# Fitting a nanobody to the edge of an AsnC family regulator

The surface this nanobody covers combines a short helix, a loop with hydrophobic and acidic side chains, and an exposed beta strand. It belongs to an AsnC family transcriptional regulator from Paracoccaceae. All structures and changes in binding described here are predictions, not measurements.

Target sequence: MNCVFVQFRCTPGKTYEVATAIYDREIVSELFSTSGDWDLIAKIYIPSDADVGHYLSEKLFDIPDIVRTLTTMTFKAF

Starting nanobody: EVQLVESGGGLVQAGGSLRLSCAASGFSLSTSYVYWYRQAPGKEREWVAAISVGGTTYYADSVKGRFTISRDNSKNTVYLQMNSLKPEDTAVYYCNVEDLGPGGESDHYWGQGTQVTVSS

Here is the predicted structure of the unmutated complex.
């Protein structure tokens, strides 16, 4: 499993609905609302043999009201 | 100013073919993952096919061997060739684009959908 972080900007007023849909997909280990330009951040473990872009799109990005994302790959946990 | 427009839907008899188009304006599909989804009445939206930036194609099991996704960057358009159509392929088909940006950022766009109806 590889760890990635995904930040989401949602359609204004839709953050709660998007967060609920993300949580219900049962692939996030942690999900938080955030201040600033992004509305949510998720910590996600991805199968090591998966294409990260395709995996995220198949599992999450069909959720309506996700407008922009930022995917951050990680290398080492401390 | 960004638009995705699906076209090519219609009524067709079982065993027939249709080609759907997803034409983009306001950005380039050459840096995008493009997906086709469909939603039948009373059912959840389901993924159908995808094409990566590098041209790798993916298909749902229910359409493998019958549907082909392709991209024409000169026309900024993605196609879904649907052959051997069945009544269960009847749905609204949606184009969905993840436009890759620098640093791992992506913009997400949806088209309005195009109706495909397959009669027996």
């Amino acid at each position: 499993m590889n760890c990635v972080f995904v930040q989401f900007r949602c359609t204004p007023g839709k953050t709660y609905e998007v967060a609920t849909a993300i949580y219900d997909r049962e692939i996030v280990s942690e999900l938080f609302s955030t201040s600033g330009d992004w509305d949510l951040i998720a910590k996600i473990y991805i199968p090591s043999d998966a294409d990260v872009g395709h995996y995220l799109s198949e599992k999450l990005f069909d959720i309506p009201d996700i407008v922009r994302t930022l995917t951050t790959m990680t290398f080492k946990a401390f | 100013e960004v638009q995705l427009v699906e076209s090519g839907g219609g009524l067709v008899q079982a065993g027939g073919s249709l080609r759907l188009s997803c034409a983009a304006s306001g950005f380039s599909l050459s840096t995008s993952y493009v997906y086709w989804y469909r939603q039948a009445p009373g059912k959840e939206r389901e993924w159908v096919a995808a094409i990566s930036v590098g041209g790798t194609t993916y298909y749902a099991d229910s359409v493998k061997g019958r549907f082909t996704i392709s991209r024409d960057n000169s026309k900024n358009t993605v196609y879904l060739q649907m052959n051997s159509l069945k009544p269960e392929d009847t749905a609204v088909y949606y184009c969905n684009v993840e436009d890759l940006g620098p640093g791992g950022e992506s913009d997400h766009y949806w088209g309005q959908g195009t109706q495909v109806t397959v009669s027996s």

Residues are numbered sequentially along each chain, without an antibody numbering scheme. At the start, the binder's CDR3 runs beside the strand, with G104, S106 and H108 making backbone hydrogen bonds to target T71, T69 and V67. Binder Y35, W47 and Y58 meet the helix, while Y37 and W110 rest against target D62 in the loop.

Each variant is built from and compared with the reference, the best design so far.

## 1. A50T/N96W/E105Y/H108Y

Binder A50 in CDR2 grazes target H54, and N96 in CDR3 grazes target F61. E105 forms a salt bridge with target R68 and touches L70, while H108 nestles among target F61 and I66 through T69.

Predicted binding is essentially unchanged, so the starting design stays. W96 lies against target F61 and D62, Y105 trades the salt bridge for packing on target W38, R68 and L70, and Y108 keeps histidine's contacts. Binder Y35, W47 and T50 lose touch with the helix, which may cancel the gains.

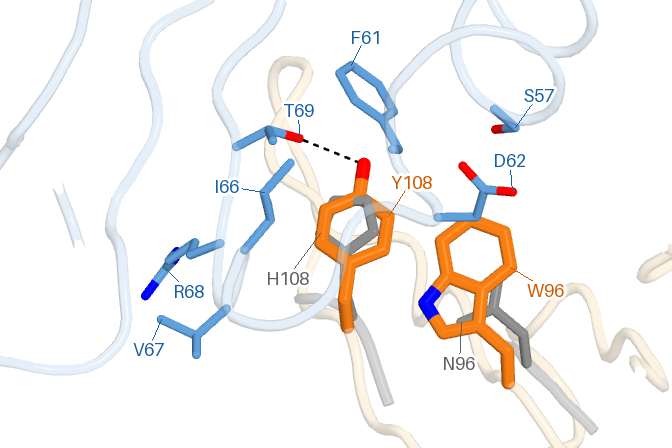
H108Y and N96W near target F61, D62 and T69, with old side chains in gray, new ones in orange and target residues in blue. Here and below, any dashes link polar atoms that lie close in one sampled model; the description keeps to bonds found in a majority of the models.

## 2. Y58R/H108Y

The same swap at 108 now accompanies arginine in place of Y58, a CDR2 ring that leans on target H54. By the model, this variant is far less likely to bind, and it is dropped.

No reliable pose emerges. Since variant 1 accommodates Y108, suspicion falls on R58 or the combination.

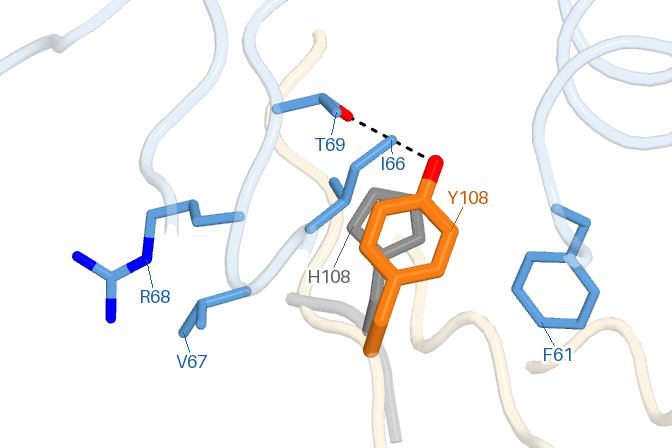
H108Y beside target F61, I66, V67, R68 and T69.

## 3. E98Q/G103H

In CDR3, E98 hydrogen-bonds to target S57 and contacts F61, while G103 only brushes target L70 and T71. The pair is predicted to strengthen binding and becomes the reference.

Both new residues keep the old contacts. Nearby, binder Y33 reaches target G53 and Y35 gains a hydrogen bond to target H54. A neutral amide may be easier to bury beside phenylalanine than a carboxylate, though the swaps are not tested separately.

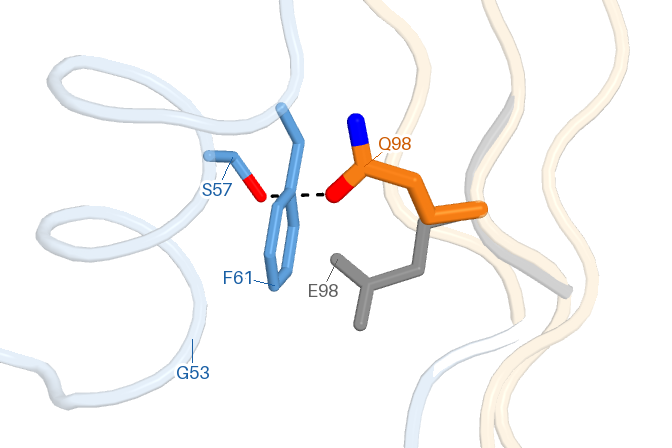
E98Q with target G53, S57 and F61.

## 4. L29F/Y33D

These positions lie in CDR1. L29 has no lasting target contact, whereas Y33 hydrogen-bonds to target D51 and covers G53 and H54. Predicted affinity is higher, and both swaps carry forward.

Neither F29 nor D33 holds onto the target, so their contacts do not explain the gain. The binder may settle differently, since its W47 now reaches target E58, E105 regains target L70 and W110 meets target P64.

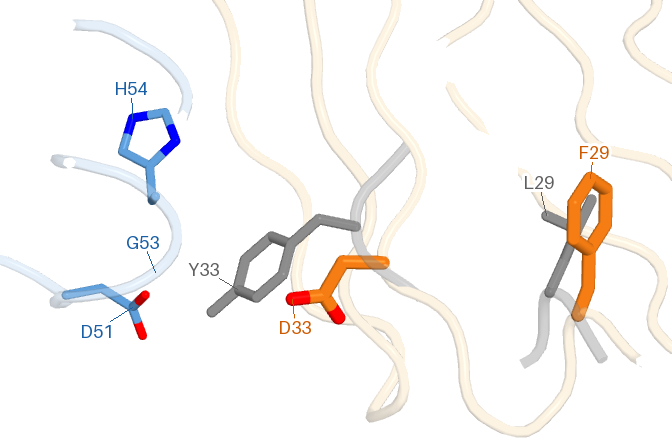
Y33D and L29F, shown with target D51, G53 and H54.

## 5. E105F/D107V

Two CDR3 acids become hydrophobic. E105 lies against target R68 and L70, and D107 forms a salt bridge with that same arginine. The result is expected to be a much weaker binder, and the reference stands.

The model cannot place it with confidence. Removing both negative charges beside target R68 is one possible cause, and a poor steric fit is another.

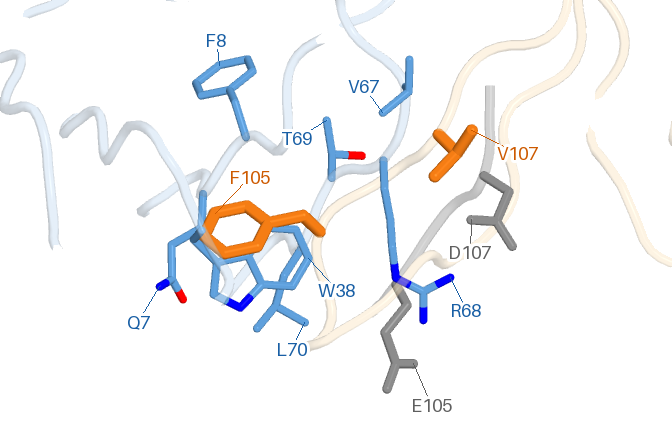
E105F and D107V laid onto the reference pose, near target W38, R68 and L70.

## 6. D33Y/Y58R/Q98E/G101L

Binder D33 and G101 have no steady partners, Y58 touches target H54, and Q98 hydrogen-bonds to target S57. Predicted binding is reduced, so none of these swaps is kept.

The new contacts look attractive and do not account for the loss: R58 hydrogen-bonds to target H54 and forms a salt bridge with E58. Y33 stays clear and L101 skims target R68. Returning a charge to position 98, against target F61, may be part of the cost.

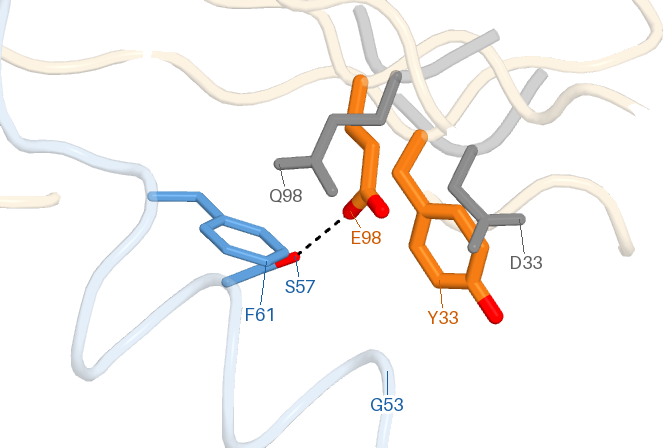
Q98E and D33Y with target G53, S57 and F61.

## 7. Y58T/H108E

Y58 gives up its ring beside target H54. H108, which sits against target F61 and I66 and hydrogen-bonds to T69, becomes an acid. These swaps are predicted to weaken binding sharply and are discarded.

There is no trustworthy pose to inspect. Glutamate probably suits the partly hydrophobic site poorly, and threonine may be too short to cover target H54.

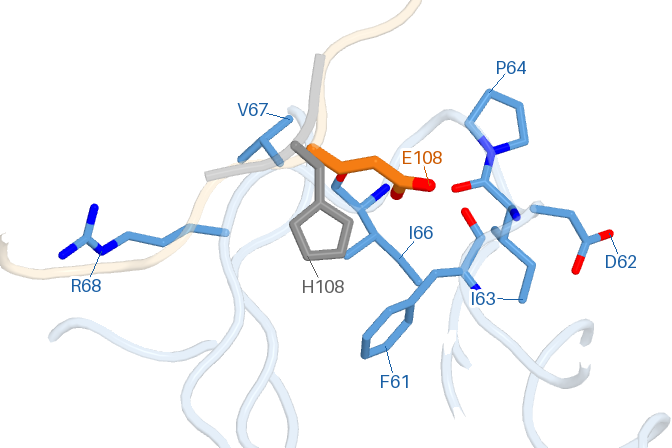
H108E overlaid on the reference pose, among target F61, D62, I66 and V67.

## 8. S106T/H108F

S106 pairs with the backbone of target T69, and the H108 side chain hydrogen-bonds to the same residue. Predicted affinity is lower, leaving the reference in place.

Backbone pairing survives, and F108 fills histidine's site. Its ring cannot make the side-chain hydrogen bond, however, which is a plausible cost, although T106 could also contribute.

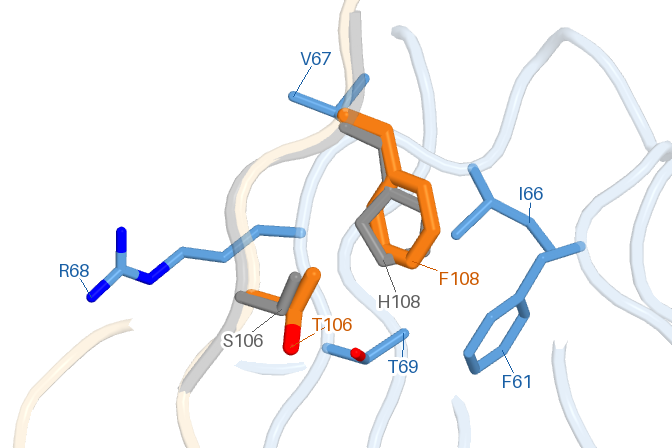
H108F and S106T alongside target F61, I66 and T69.

## 9. Y35Q/G104Q

In CDR1, Y35 rests on target S57 and hydrogen-bonds to it. G104 pairs with the backbone of target T71. Predicted binding is greatly reduced, and the variant is set aside.

Q35 hardly reaches the serine, while Q104 retains the backbone bond. The loss may reflect a looser hold on the helix, strain from replacing a flexible glycine, or both.

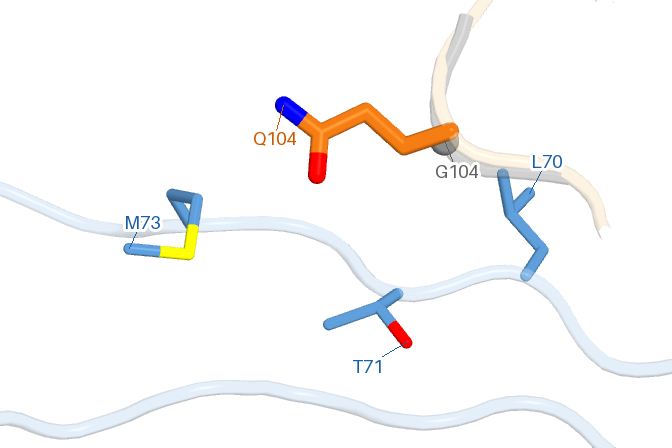
G104Q next to target L70, T71 and M73.

## 10. F29L/Q98E

Two residues revert to their starting identities: F29, which has no regular target contact, and Q98, which hydrogen-bonds to target S57. This is expected to be a weaker binder, so F29 and Q98 stay.

E98 keeps the bond and touches target F61, while binder W110 loses target P64. The result fits a preference for glutamine over glutamate, but an indirect contribution from F29 fits too.

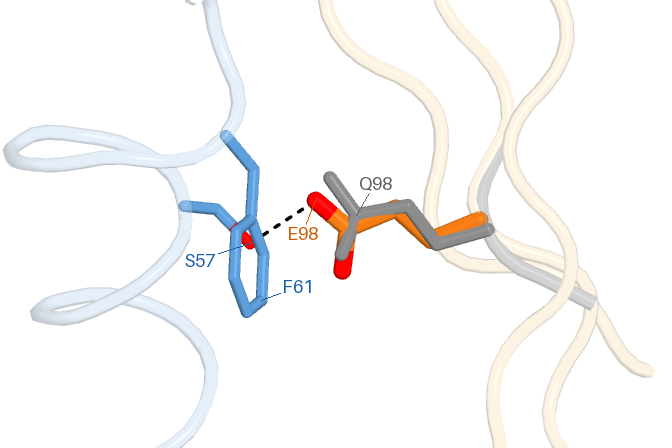
Q98E beside target S57 and F61.

## 11. Y58T/H108A

Small side chains replace the Y58 ring at target H54 and the H108 ring at target F61, I66 and T69. The model makes this variant far less likely to bind, and the reference holds.

Its placement is uncertain. Alanine adds no charge, which suggests that losing the two rings is damaging even without the acid of variant 7.

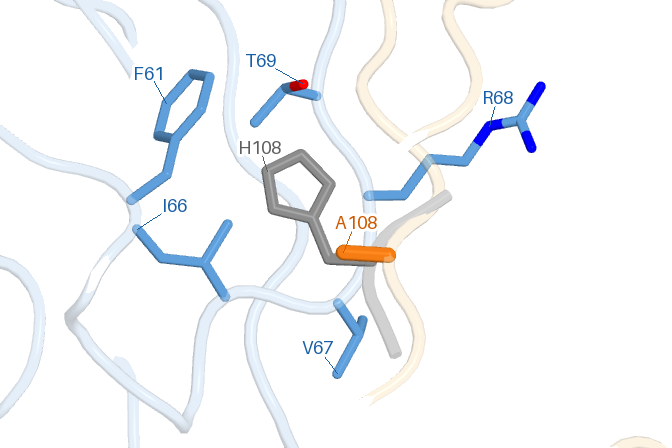
H108A superimposed on the reference pose, with target F61, I66 and T69.

## 12. Y58F/G104K

Y58, next to target H54, loses only its hydroxyl, while G104, paired with target T71, gains a long, charged side chain. Predicted affinity falls steeply, and neither swap is retained.

F58 still contacts the histidine, but K104 loses the backbone bond and merely grazes target L70. Together with variant 9, this points toward a need for glycine at 104.

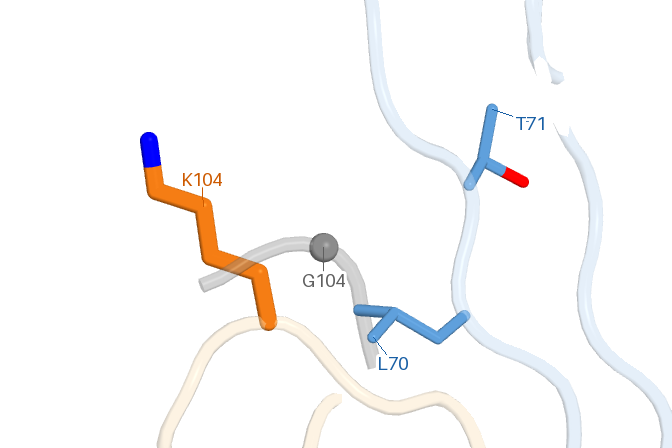
G104K near target L70 and T71.

## 13. Q98I/H103L

Aliphatic residues replace Q98, a hydrogen-bond partner of target S57, and H103, which brushes target L70 and T71. The pair is predicted to weaken binding greatly and goes no further.

I98 touches target F61 but cannot bond to the serine, and L103 remains peripheral. Binder E105 and W110 also lose target L70 and P64, respectively. Position 98 may suit a flexible polar side chain better than a branched hydrophobic one.

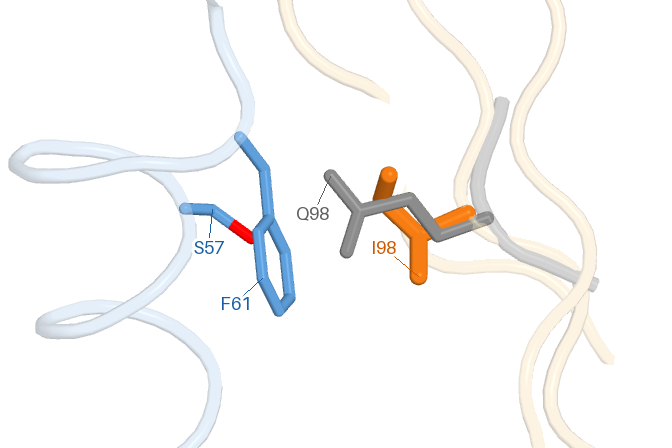
Q98I with target S57 and F61.

## 14. G104Y/E105D/S106T/H108F

These swaps span the CDR3 strand, where G104, S106 and H108 pair with the target backbone and E105 lies over target R68 and L70. A far weaker binder is expected, so the reference is retained.

No dependable pose is found. Variant 8 keeps its pose with S106T/H108F alone, so adding G104Y/E105D probably does further harm, in line with the other replacements of G104.

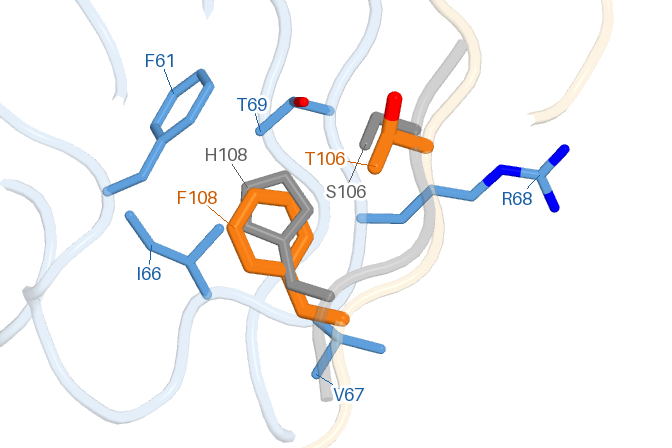
H108F and S106T with target F61, V67, R68 and T69.

## 15. Y35T/L100K/H103G/E105I

Y35 hydrogen-bonds to target S57, L100 has no stable contact, H103 skims target L70 and T71, and E105 rests on target R68 and L70. Predicted binding is improved, making this the new reference.

T35 preserves the serine bond, and I105 spreads across target W38, R68 and L70. Binder Y37 gains a hydrogen bond to the backbone of target D62, although Q98 loses its bond to target S57. K100 and G103 add little direct contact. Isoleucine plausibly suits the nonpolar patch that includes the arginine's stem, but the four swaps share the credit.

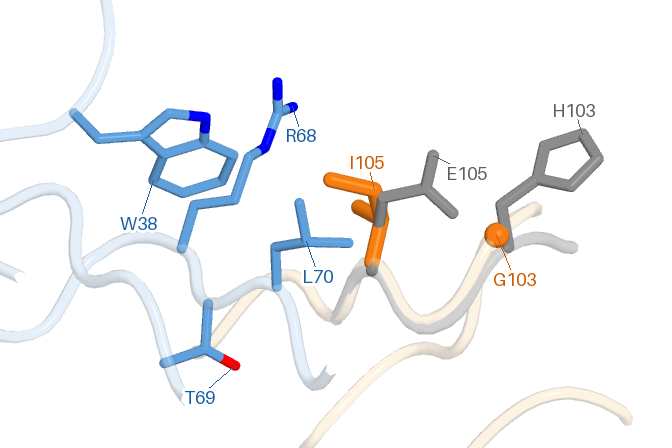
E105I and H103G near target W38, R68, T69 and L70.

## 16. T35S/G103Y

T35, bonded to target S57, loses a methyl group, and G103, at the fringe of target L70 and T71, gains a ring. Predicted affinity is lower, and the reference is unchanged.

S35 keeps the bond, and Y103 finds no firmer contact. Binder Q98 regains target S57, while Y37 loses its bond to the target D62 backbone. Threonine's methyl may help seat this face, though a cost from Y103 cannot be excluded.

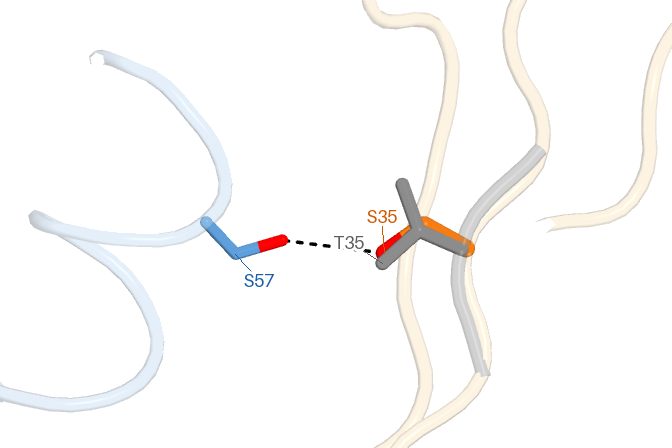
T35S beside target S57.

## 17. S106A/D107N

S106 pairs with target T69, and D107 forms the salt bridge with target R68. Predicted binding is about the same, so the swaps are not adopted.

A106 maintains the backbone bond, while N107 only brushes target V67 and R68. Neither the serine hydroxyl nor the salt bridge appears essential in this setting.

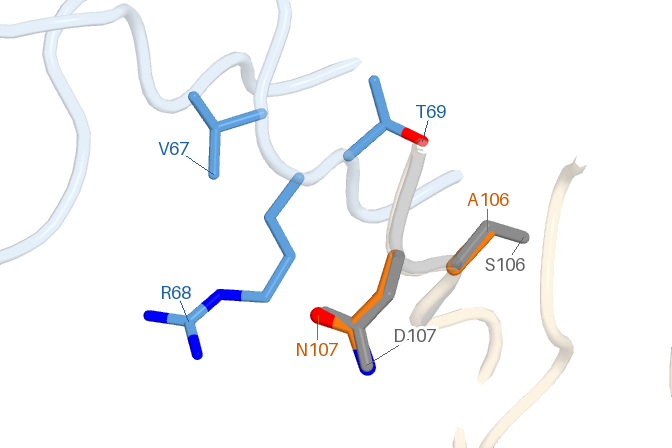
S106A and D107N along target V67, R68 and T69.

## What this target wants

The best design is variant 15, which differs from the start by L29F/Y33D/Y35T/E98Q/L100K/E105I. It is predicted to bind much more strongly than the starting nanobody, with a confidently modelled interface.

Final nanobody: EVQLVESGGGLVQAGGSLRLSCAASGFSFSTSDVTWYRQAPGKEREWVAAISVGGTTYYADSVKGRFTISRDNSKNTVYLQMNSLKPEDTAVYYCNVQDKGPGGISDHYWGQGTQVTVSS

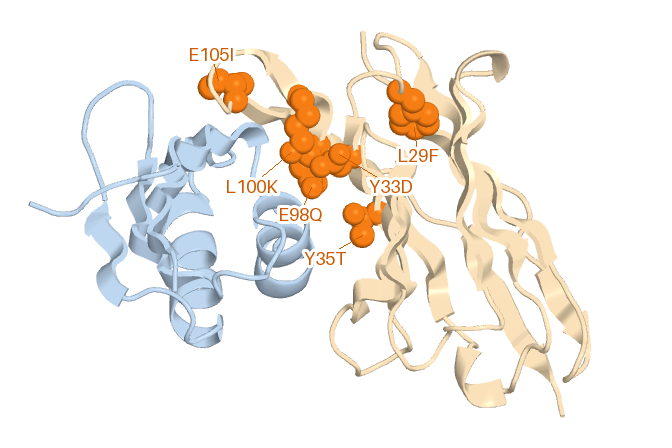
The whole final complex, with the target in pale blue, the binder in pale orange and side chains that differ from the start as orange spheres.

The predictions favor a CDR3 that pairs with the target's exposed strand through binder positions 104, 106 and 108. Because swaps always come in groups, individual preferences are inferences. Glycine looks best at 104, serine or alanine serves at 106, and histidine at 108 offers both a ring for target F61 and I66 and a hydrogen bond for T69. Isoleucine at 105 suits the patch formed by target W38, R68 and L70.

Over the helix and loop, the model favors threonine at 35 to bond with target S57, neutral glutamine at 98 beside target F61, and an aromatic ring at 58 against target H54. Framework residues Y37, W47 and W110 complete this face.

The changes to avoid, by these predictions, are bulky residues at 104, glutamate or isoleucine at 98, losing the rings at 58 and 108 together, and the E105F/D107V pair. Extra contacts alone, even salt bridges, are an unreliable guide to higher predicted affinity.